The target was a polyketide cyclase, or possibly one domain of it, and the binder was a nanobody, a single antibody variable domain.

Target sequence: MAVLLKSRTLSVSINCDPGRVYEFVSKPENLPKWAKMFCRSIKKSNGKWIAETPQGPVKVRFTGKNNFGVLDHYVNPGPGVEVFVPMRVVPNASGSEVLFTLFQLAGVSDEKFAEDIGWVRQDLRTLKGIMELRKGA

Starting nanobody: QVQLVESGGGLVQPGGSLRLSCVASGFTVSSYYMNWFRQAPGKEREFVAGVLSGDGKTYYADSVKGRFTVSRDDAKNTVYLQMNSLKPEDTGVYYCKRFELRGPDALWGQGTQVTVSS

A model of the two together, with the target as the first chain:
Amino acid sequence: MAVLLKSRTLSVSINCDPGRVYEFVSKPENLPKWAKMFCRSIKKSNGKWIAETPQGPVKVRFTGKNNFGVLDHYVNPGPGVEVFVPMRVVPNASGSEVLFTLFQLAGVSDEKFAEDIGWVRQDLRTLKGIMELRKGA
Amino acid sequence: QVQLVESGGGLVQPGGSLRLSCVASGFTVSSYYMNWFRQAPGKEREFVAGVLSGDGKTYYADSVKGRFTVSRDDAKNTVYLQMNSLKPEDTGVYYCKRFELRGPDALWGQGTQVTVSS
Repeated sequence: MAVLLKSRTLSVSINCDPGRVYEFVSKPENLPKWAKMFCRSIKKSNGKWIAETPQGPVKVRFTGKNNFGVLDHYVNPGPGVEVFVPMRVVPNASGSEVLFTLFQLAGVSDEKFAEDIGWVRQDLRTLKGIMELRKGA
Repeated sequence: QVQLVESGGGLVQPGGSLRLSCVASGFTVSSYYMNWFRQAPGKEREFVAGVLSGDGKTYYADSVKGRFTVSRDDAKNTVYLQMNSLKPEDTGVYYCKRFELRGPDALWGQGTQVTVSS
């Protein structure tokens, strides 16, 4: 049976060069610096990235370096769940636009999905703050 | 308020059986991926079994496959863990948890003790 999940794409405009934004976000070590509502710390263990989150440890698989601004990653918090996180940075005139898509997984209530959107929106604002403090350096 | 209360633990001989219950309040269990974890003395909590929302597909840690069965009674808003062919290695505190990807600190119930010993 074919199923479409409800989705929401969020974006944030950042007054910083897209190359600098991409370089920062593409490094897994920087995840806990901006994605604070998800990741408390991250380490590489046996060739895999393990994020410590408020909900427990999760595996994260990152897309390799690319020239298209693609920052997609996959989050695996345990058997039976893999969360695809499409993410991309593109130019926005003299700055950047960062796109982040959430999918409402089967069994997630509308209320919980709205909370997830709020958490991600907050993390994107944190990323904006970090990058705008660092611009011109 | 969200609450999970585990029960049904006890002392059992190797090869025996126990059925654990996890009664939920503040949310509907069939709408979430519900998990069982366990923690042996001096060790970290480990995943045991889970039942997905909706159609109720189940998943198990390799160490318990074929011996444990997780299930859900939607009318009672309760998740069960049927544990058969118990081994001393299964000894620990068993916790029920609602899966969440994001959010504040995880809330665990107080757990229920399972001791497998002759």

The site combined helix, strand and loop, with residues numbered sequentially along each chain rather than by an antibody scheme. Its helical side carried the charged Lys112, Glu115 and Asp116 alongside Trp119 and Val120. Strands supplied a hydrophobic surface that included Val75, Val81 and Val83, while loops presented Met37, Pro54, Gln55, Pro77 to Pro79 and Leu105 to Ser109. All structures and binding effects described here were computed, and none was measured.

Each design was made from, and compared with, the best one so far, called the reference. At first this was the starting nanobody.

## Design 1: R102F

R102F, in CDR3, underperformed in silico. The binder's Arg102 had lain against target Trp119 and Val120, with its backbone hydrogen-bonded to Lys112. Phenylalanine might seem suited to such hydrophobic neighbors, but the variant could not be placed reliably on the target, so the cause of the setback remained unclear.

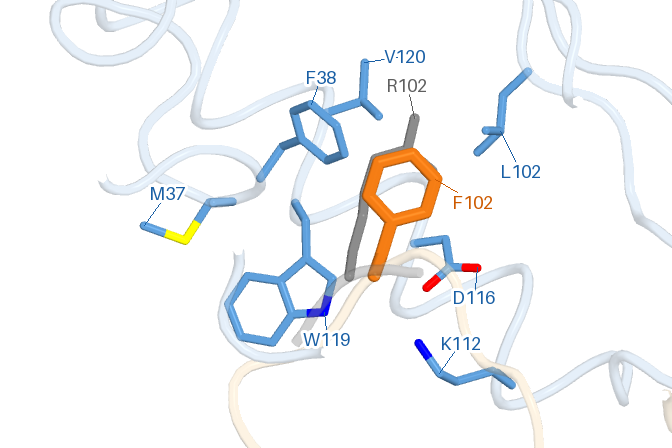
R102F is shown with the old side chain in gray, the new one in orange and target residues, including Lys112, Trp119 and Val120, in blue. Here and below, any dashes link polar atoms that lie close in one sampled model; the text counts only contacts that most of the models share.

## Design 2: A106N

With A106N, predicted binding was essentially unchanged. This CDR3 position moved its contact from target Gln55 to Pro54. The binder's Lys97 traded its hydrogen bond with Gln55 for one with the Pro54 backbone, and its Glu100 lost the salt bridge to target Lys112. A salt bridge appeared between binder Glu44 and target Lys43, so gains and losses may have offset each other.

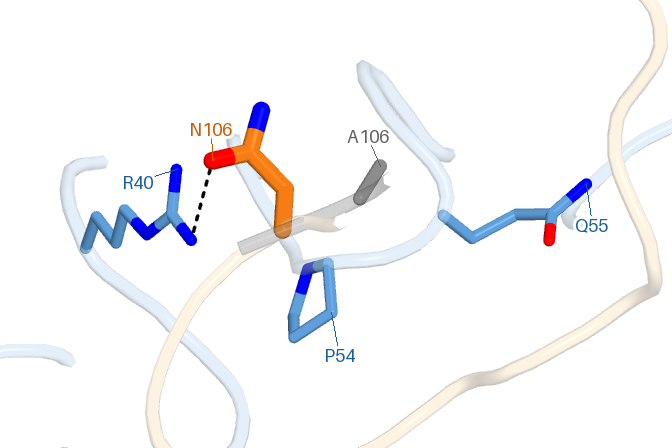
A106N is shown beside target Arg40, Pro54 and Gln55.

## Design 3: A106I

A106I was predicted to be neutral. The larger, branched side chain reached target Arg40, Thr53 and Pro54, and the binder's Asn35 and Phe37 engaged Gln55. However, hydrogen bonds from binder Tyr33 to the target's Pro79 backbone and from binder Lys97 to Gln55 disappeared. The position apparently had room for more than alanine, but filling it brought no net benefit.

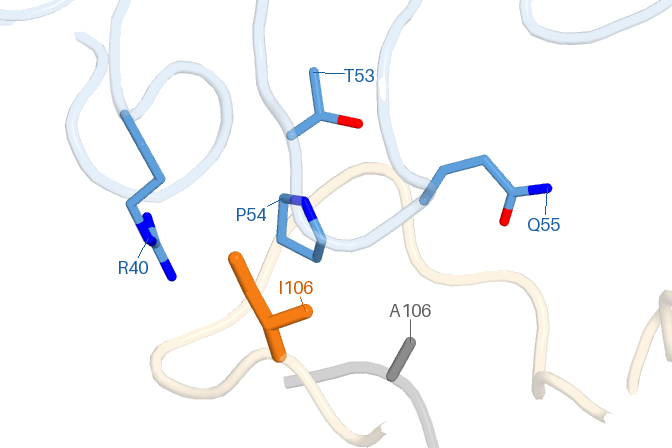
A106I is shown with target Arg40, Thr53, Pro54 and Gln55.

## Design 4: P104Y+D105W

P104Y+D105W came out far behind in the prediction. In CDR3, Pro104 had rested against target Trp119, while Asp105 only grazed Pro54 and Gln55. No dependable binding geometry emerged for the variant. Losing proline's restraint on the loop or crowding it with adjacent aromatic rings could have been responsible, but the two replacements could not be judged separately.

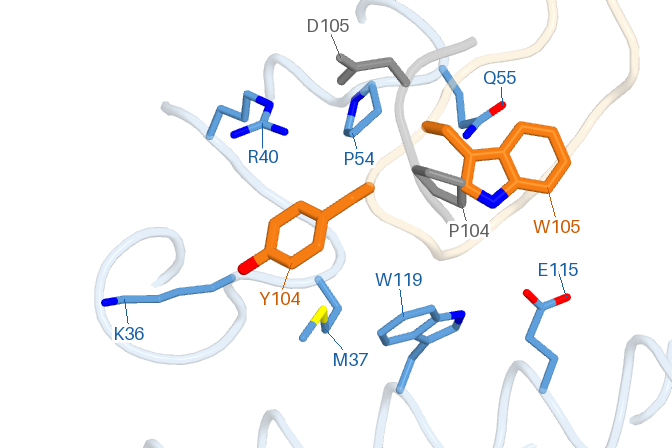
P104Y+D105W is shown among target residues including Met37, Pro54, Gln55 and Trp119.

## Design 5: Y33L+E100D

Predicted binding was reduced by Y33L+E100D. Tyr33 in CDR1 had touched target Val81 and hydrogen-bonded to the Pro79 backbone, and Glu100 in CDR3 had formed a salt bridge with target Lys112. Leucine lacks the hydroxyl and aspartate has a shorter reach, but the variant's placement was too uncertain to show which change mattered.

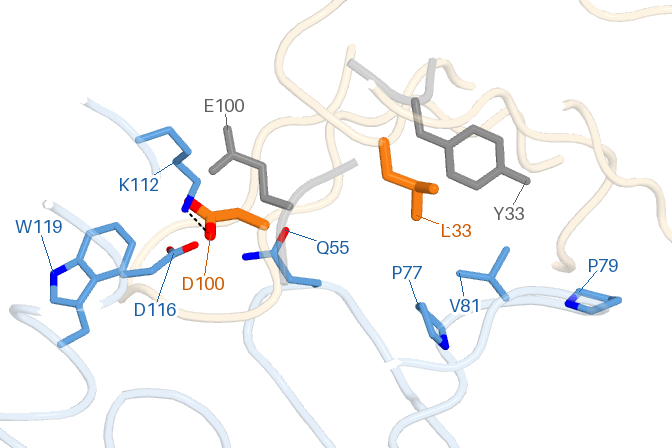
Y33L+E100D is shown with target Gln55, Pro79, Val81 and Lys112 among the surrounding residues.

## Design 6: G103P+A106L

G103P+A106L was predicted to be strongly deleterious, and it yielded no trustworthy model of the complex. The binder's Gly103 had sat in light contact with target Met37, Pro54, Gln55 and Trp119, and its Ala106 against Gln55. Because position 106 had tolerated asparagine and isoleucine, suspicion fell more on the proline, which restricts the backbone and removes its amide hydrogen. Neither replacement was tested alone.

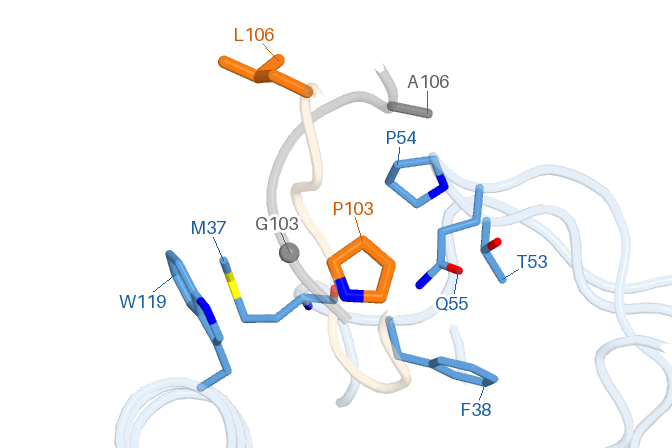
G103P+A106L is shown near target Met37, Pro54, Gln55 and Trp119.

## Design 7: S53G+D105Y

S53G+D105Y came out level with the reference in the prediction. Ser53 in CDR2 had hydrogen-bonded to the backbone of target Gly107, which the new glycine only brushed, although the backbone of binder Tyr32 took up a bond to that residue. In CDR3, Tyr105 formed a backbone hydrogen bond with target Gln55. The replacements may have been individually harmless or may have canceled out.

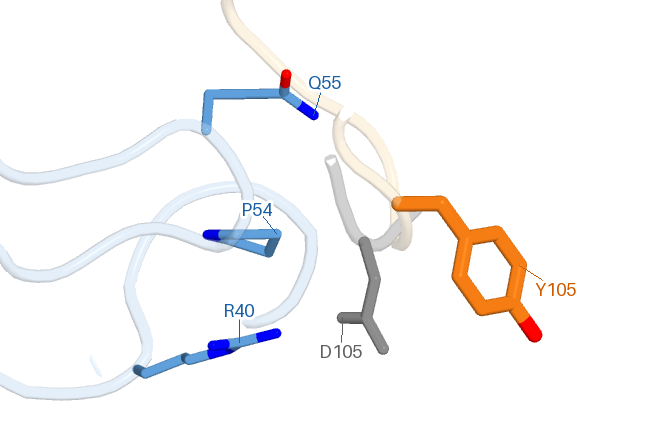
D105Y is shown beside target Arg40, Pro54 and Gln55.

## Design 8: S53P

S53P outperformed the reference in silico and took its place. Proline gave up serine's hydrogen bond to target Gly107 and settled against Leu105, and the whole nanobody shifted. The binder's Ser31 now touched target Lys112 and hydrogen-bonded to the Ser109 backbone, while its Tyr33 moved from Pro79 and Val81 to Pro77. A rigid, nonpolar ring plausibly suited the leucine, although the gain could also have come from the new orientation.

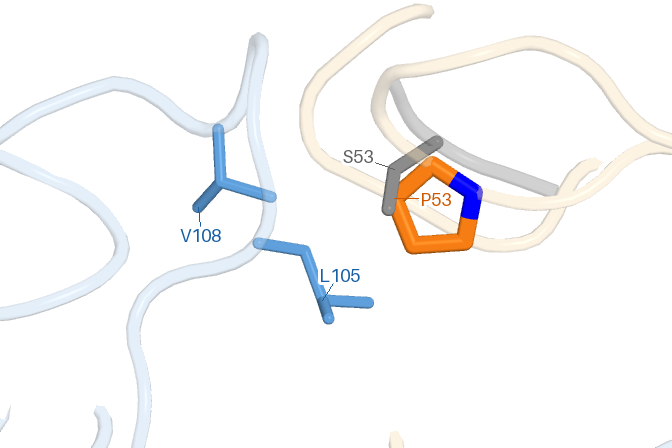
S53P is shown near target Leu105 and Val108, with the old binder laid onto the new pose.

## Design 9: A106N

On the Pro53 background, A106N improved predicted binding and was carried forward. As before, the contact moved from target Gln55 to Pro54, and this time binder Lys97 lost a hydrogen bond to the Gln55 backbone. These changes did not readily explain the gain. Since the same replacement had been neutral earlier, its value seemed to depend on the shifted pose.

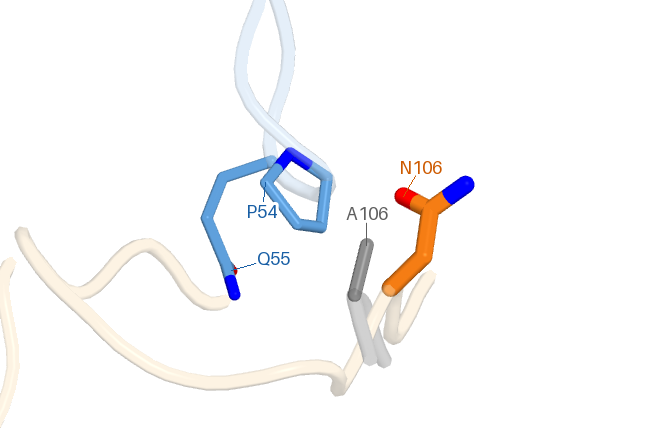
A106N is shown next to target Pro54 and Gln55.

## Design 10: R102F

R102F was predicted to be neutral in this setting and was not retained. The ring left target Trp119, kept Val120 and reached the target's Phe100, Leu102 and Asp116. Meanwhile, backbone hydrogen bonds from binder Gly103 to target Met37 and from binder Asp105 to Gln55 were lost. Deeper hydrophobic contact may have come at the expense of the loop's fit, and in neither background did phenylalanine surpass arginine.

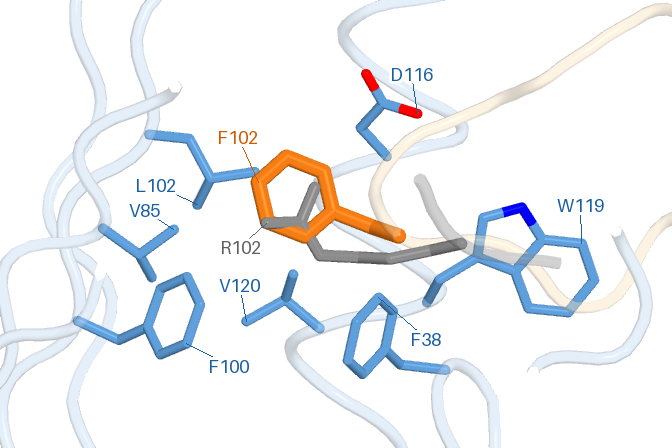
R102F is shown among target residues including Phe100, Leu102, Asp116, Trp119 and Val120.

## Design 11: E100V

E100V left predicted binding about the same, so glutamate stayed. The binder's Glu100 had paired with target Lys112 but also lay near the negatively charged Glu115 and Asp116. Valine removed attraction and repulsion together, while touching Lys112 and hydrogen-bonding to Gln55 through its backbone. The salt bridge therefore seemed to be worth little in such mixed electrostatic surroundings.

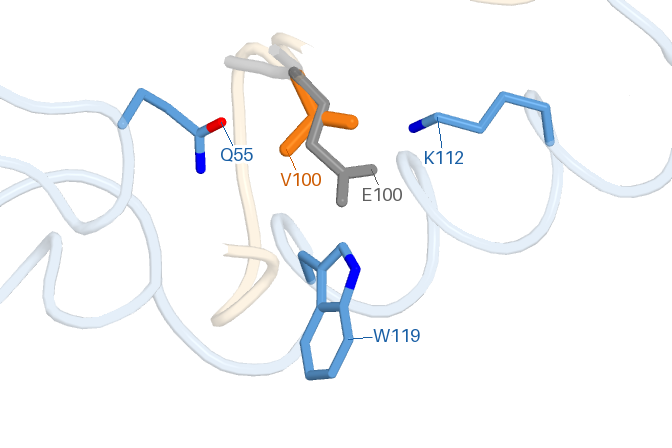
E100V is shown with target Gln55, Lys112 and Trp119.

## Design 12: G54E

G54E underperformed by a wide margin in silico. Gly54 in CDR2 had been at the fringe of target Ala106 and Gly107, and glutamate found no lasting partner. Contacts elsewhere rearranged, with binder Pro53 meeting target Ala106 and binder Tyr33 returning to Val81. These changes did not account for so large a loss, but the turn after Pro53 may have needed glycine's backbone freedom.

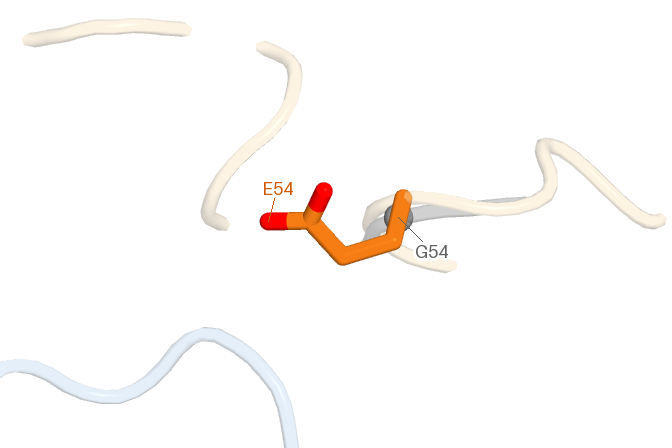
G54E is shown with the old binder laid onto the new pose and no target residue close enough to be drawn.

## Design 13: K97L

Predicted binding fell sharply with K97L. Lys97, at the base of CDR3, had made only slight contact with target Gln55. Leucine pressed more closely against that residue, and the backbone hydrogen bond from binder Asp105 to Gln55 was lost. New framework contacts with target Pro57 and Gly78 did not compensate. A flexible, charged side chain may have suited this polar spot better than a branched hydrocarbon.

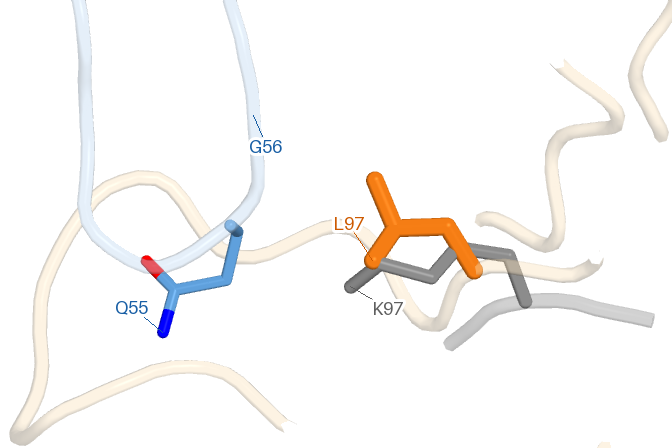
K97L is shown beside target Gln55 and Gly56.

## Design 14: Y33R+G54E

Y33R+G54E fell far behind the reference in the prediction, and its position on the target was unresolved. The binder's Tyr33 had lain against target Pro77, a natural partner for an aromatic ring, and Gly54 had skirted Ala106 and Gly107. G54E had already been highly unfavorable alone, so the result said little about arginine except that it offered no rescue.

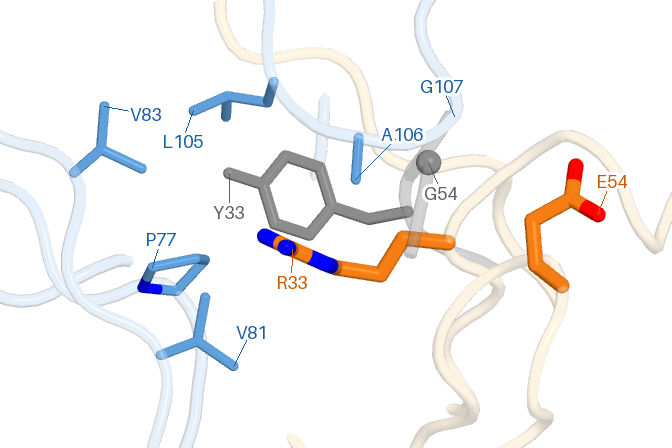
Y33R+G54E is shown with target residues including Pro77, Val81, Ala106 and Gly107.

## Design 15: S30I+D105Y

S30I+D105Y came out ahead in the prediction and became the reference. In CDR1, Ile30 exchanged serine's hydrogen bond to the target's Gly107 backbone for nonpolar contact with the same residue. Tyr105 kept the backbone bond to target Gln55 and added contact with Trp119. Aromatic packing and removal of an acid near the acidic helix were plausible benefits, but D105Y had also been part of a neutral pair, and neither replacement could be credited alone.

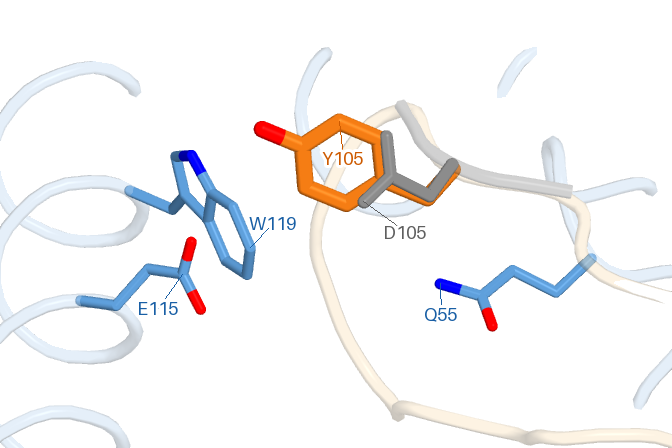
D105Y is shown with target Gln55, Glu115 and Trp119.

## Design 16: K97Y

K97Y was predicted to be severely deleterious. Tyrosine contacted target Gln55, as lysine did in the reference, but binder Glu100 lost its backbone bond to Gln55 and its packing against Lys112. The binder's Arg102 also moved from Val120 toward the target's Phe100 and Asp116. Together with K97L, this suggested that lysine helped to seat CDR3 in a way that uncharged, bulkier groups could not.

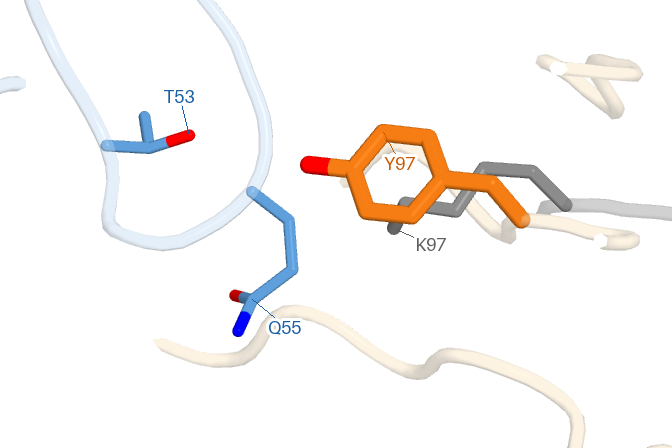
K97Y is shown near target Thr53 and Gln55.

## Design 17: L101G

L101G greatly reduced predicted binding. Leu101 in CDR3 had nestled among target Val75, Pro77 and Val83, and with glycine no convincing arrangement of the complex was found. Removing the side chain probably left this hydrophobic patch uncovered and may also have loosened the loop.

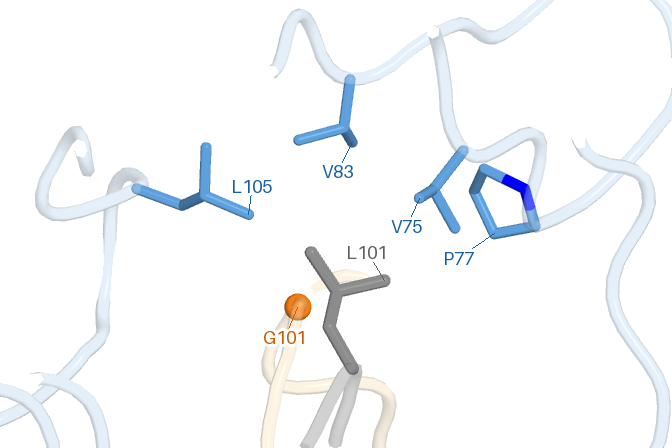
L101G is shown with target Val75, Pro77, Val83 and Leu105.

## The resulting interface

The best design overall was design 15, carrying S30I+S53P+D105Y+A106N. It came out far ahead of the starting nanobody in the prediction, although its modelled interface was only moderately certain.

Final nanobody: QVQLVESGGGLVQPGGSLRLSCVASGFTVISYYMNWFRQAPGKEREFVAGVLPGDGKTYYADSVKGRFTVSRDDAKNTVYLQMNSLKPEDTGVYYCKRFELRGPYNLWGQGTQVTVSS

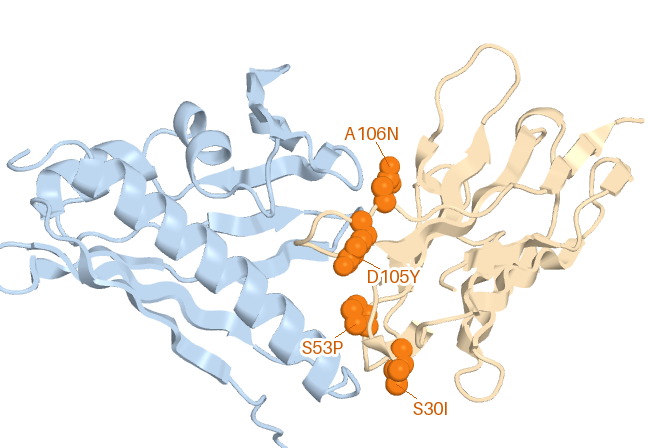
The final complex is shown with the target in pale blue, the binder in pale orange and the side chains that differ from the start as orange spheres.

The predictions favored a binder that covered the target's hydrophobic surfaces while bonding to its loops. In CDR3, this meant leucine at 101 against target Val75, Pro77 and Val83, supported by Phe99, with Arg102, Pro104 and Tyr105 gathered around target Trp119. Lysine was preferred at binder position 97, beside Gln55. The small, polar Asn106 hydrogen-bonded to the backbone of target Pro54, and binder Gly103 to that of Met37. Position 100 accepted either glutamate or valine.

In the other loops, the predictions favored a rigid Pro53 against target Leu105, followed by glycine at 54. The binder's Tyr33, Phe47 and Tyr59 laid aromatic rings along the target's Pro77 to Val81 stretch, and Ile30, favored in company with Tyr105, met target Gly107.

The changes to avoid, by the same predictions, were stripping the side chain from binder position 101, placing glutamate at 54, and putting leucine or tyrosine at 97. Replacing Tyr33, Gly103 or Pro104 also looked risky, although each was tested only as part of a pair.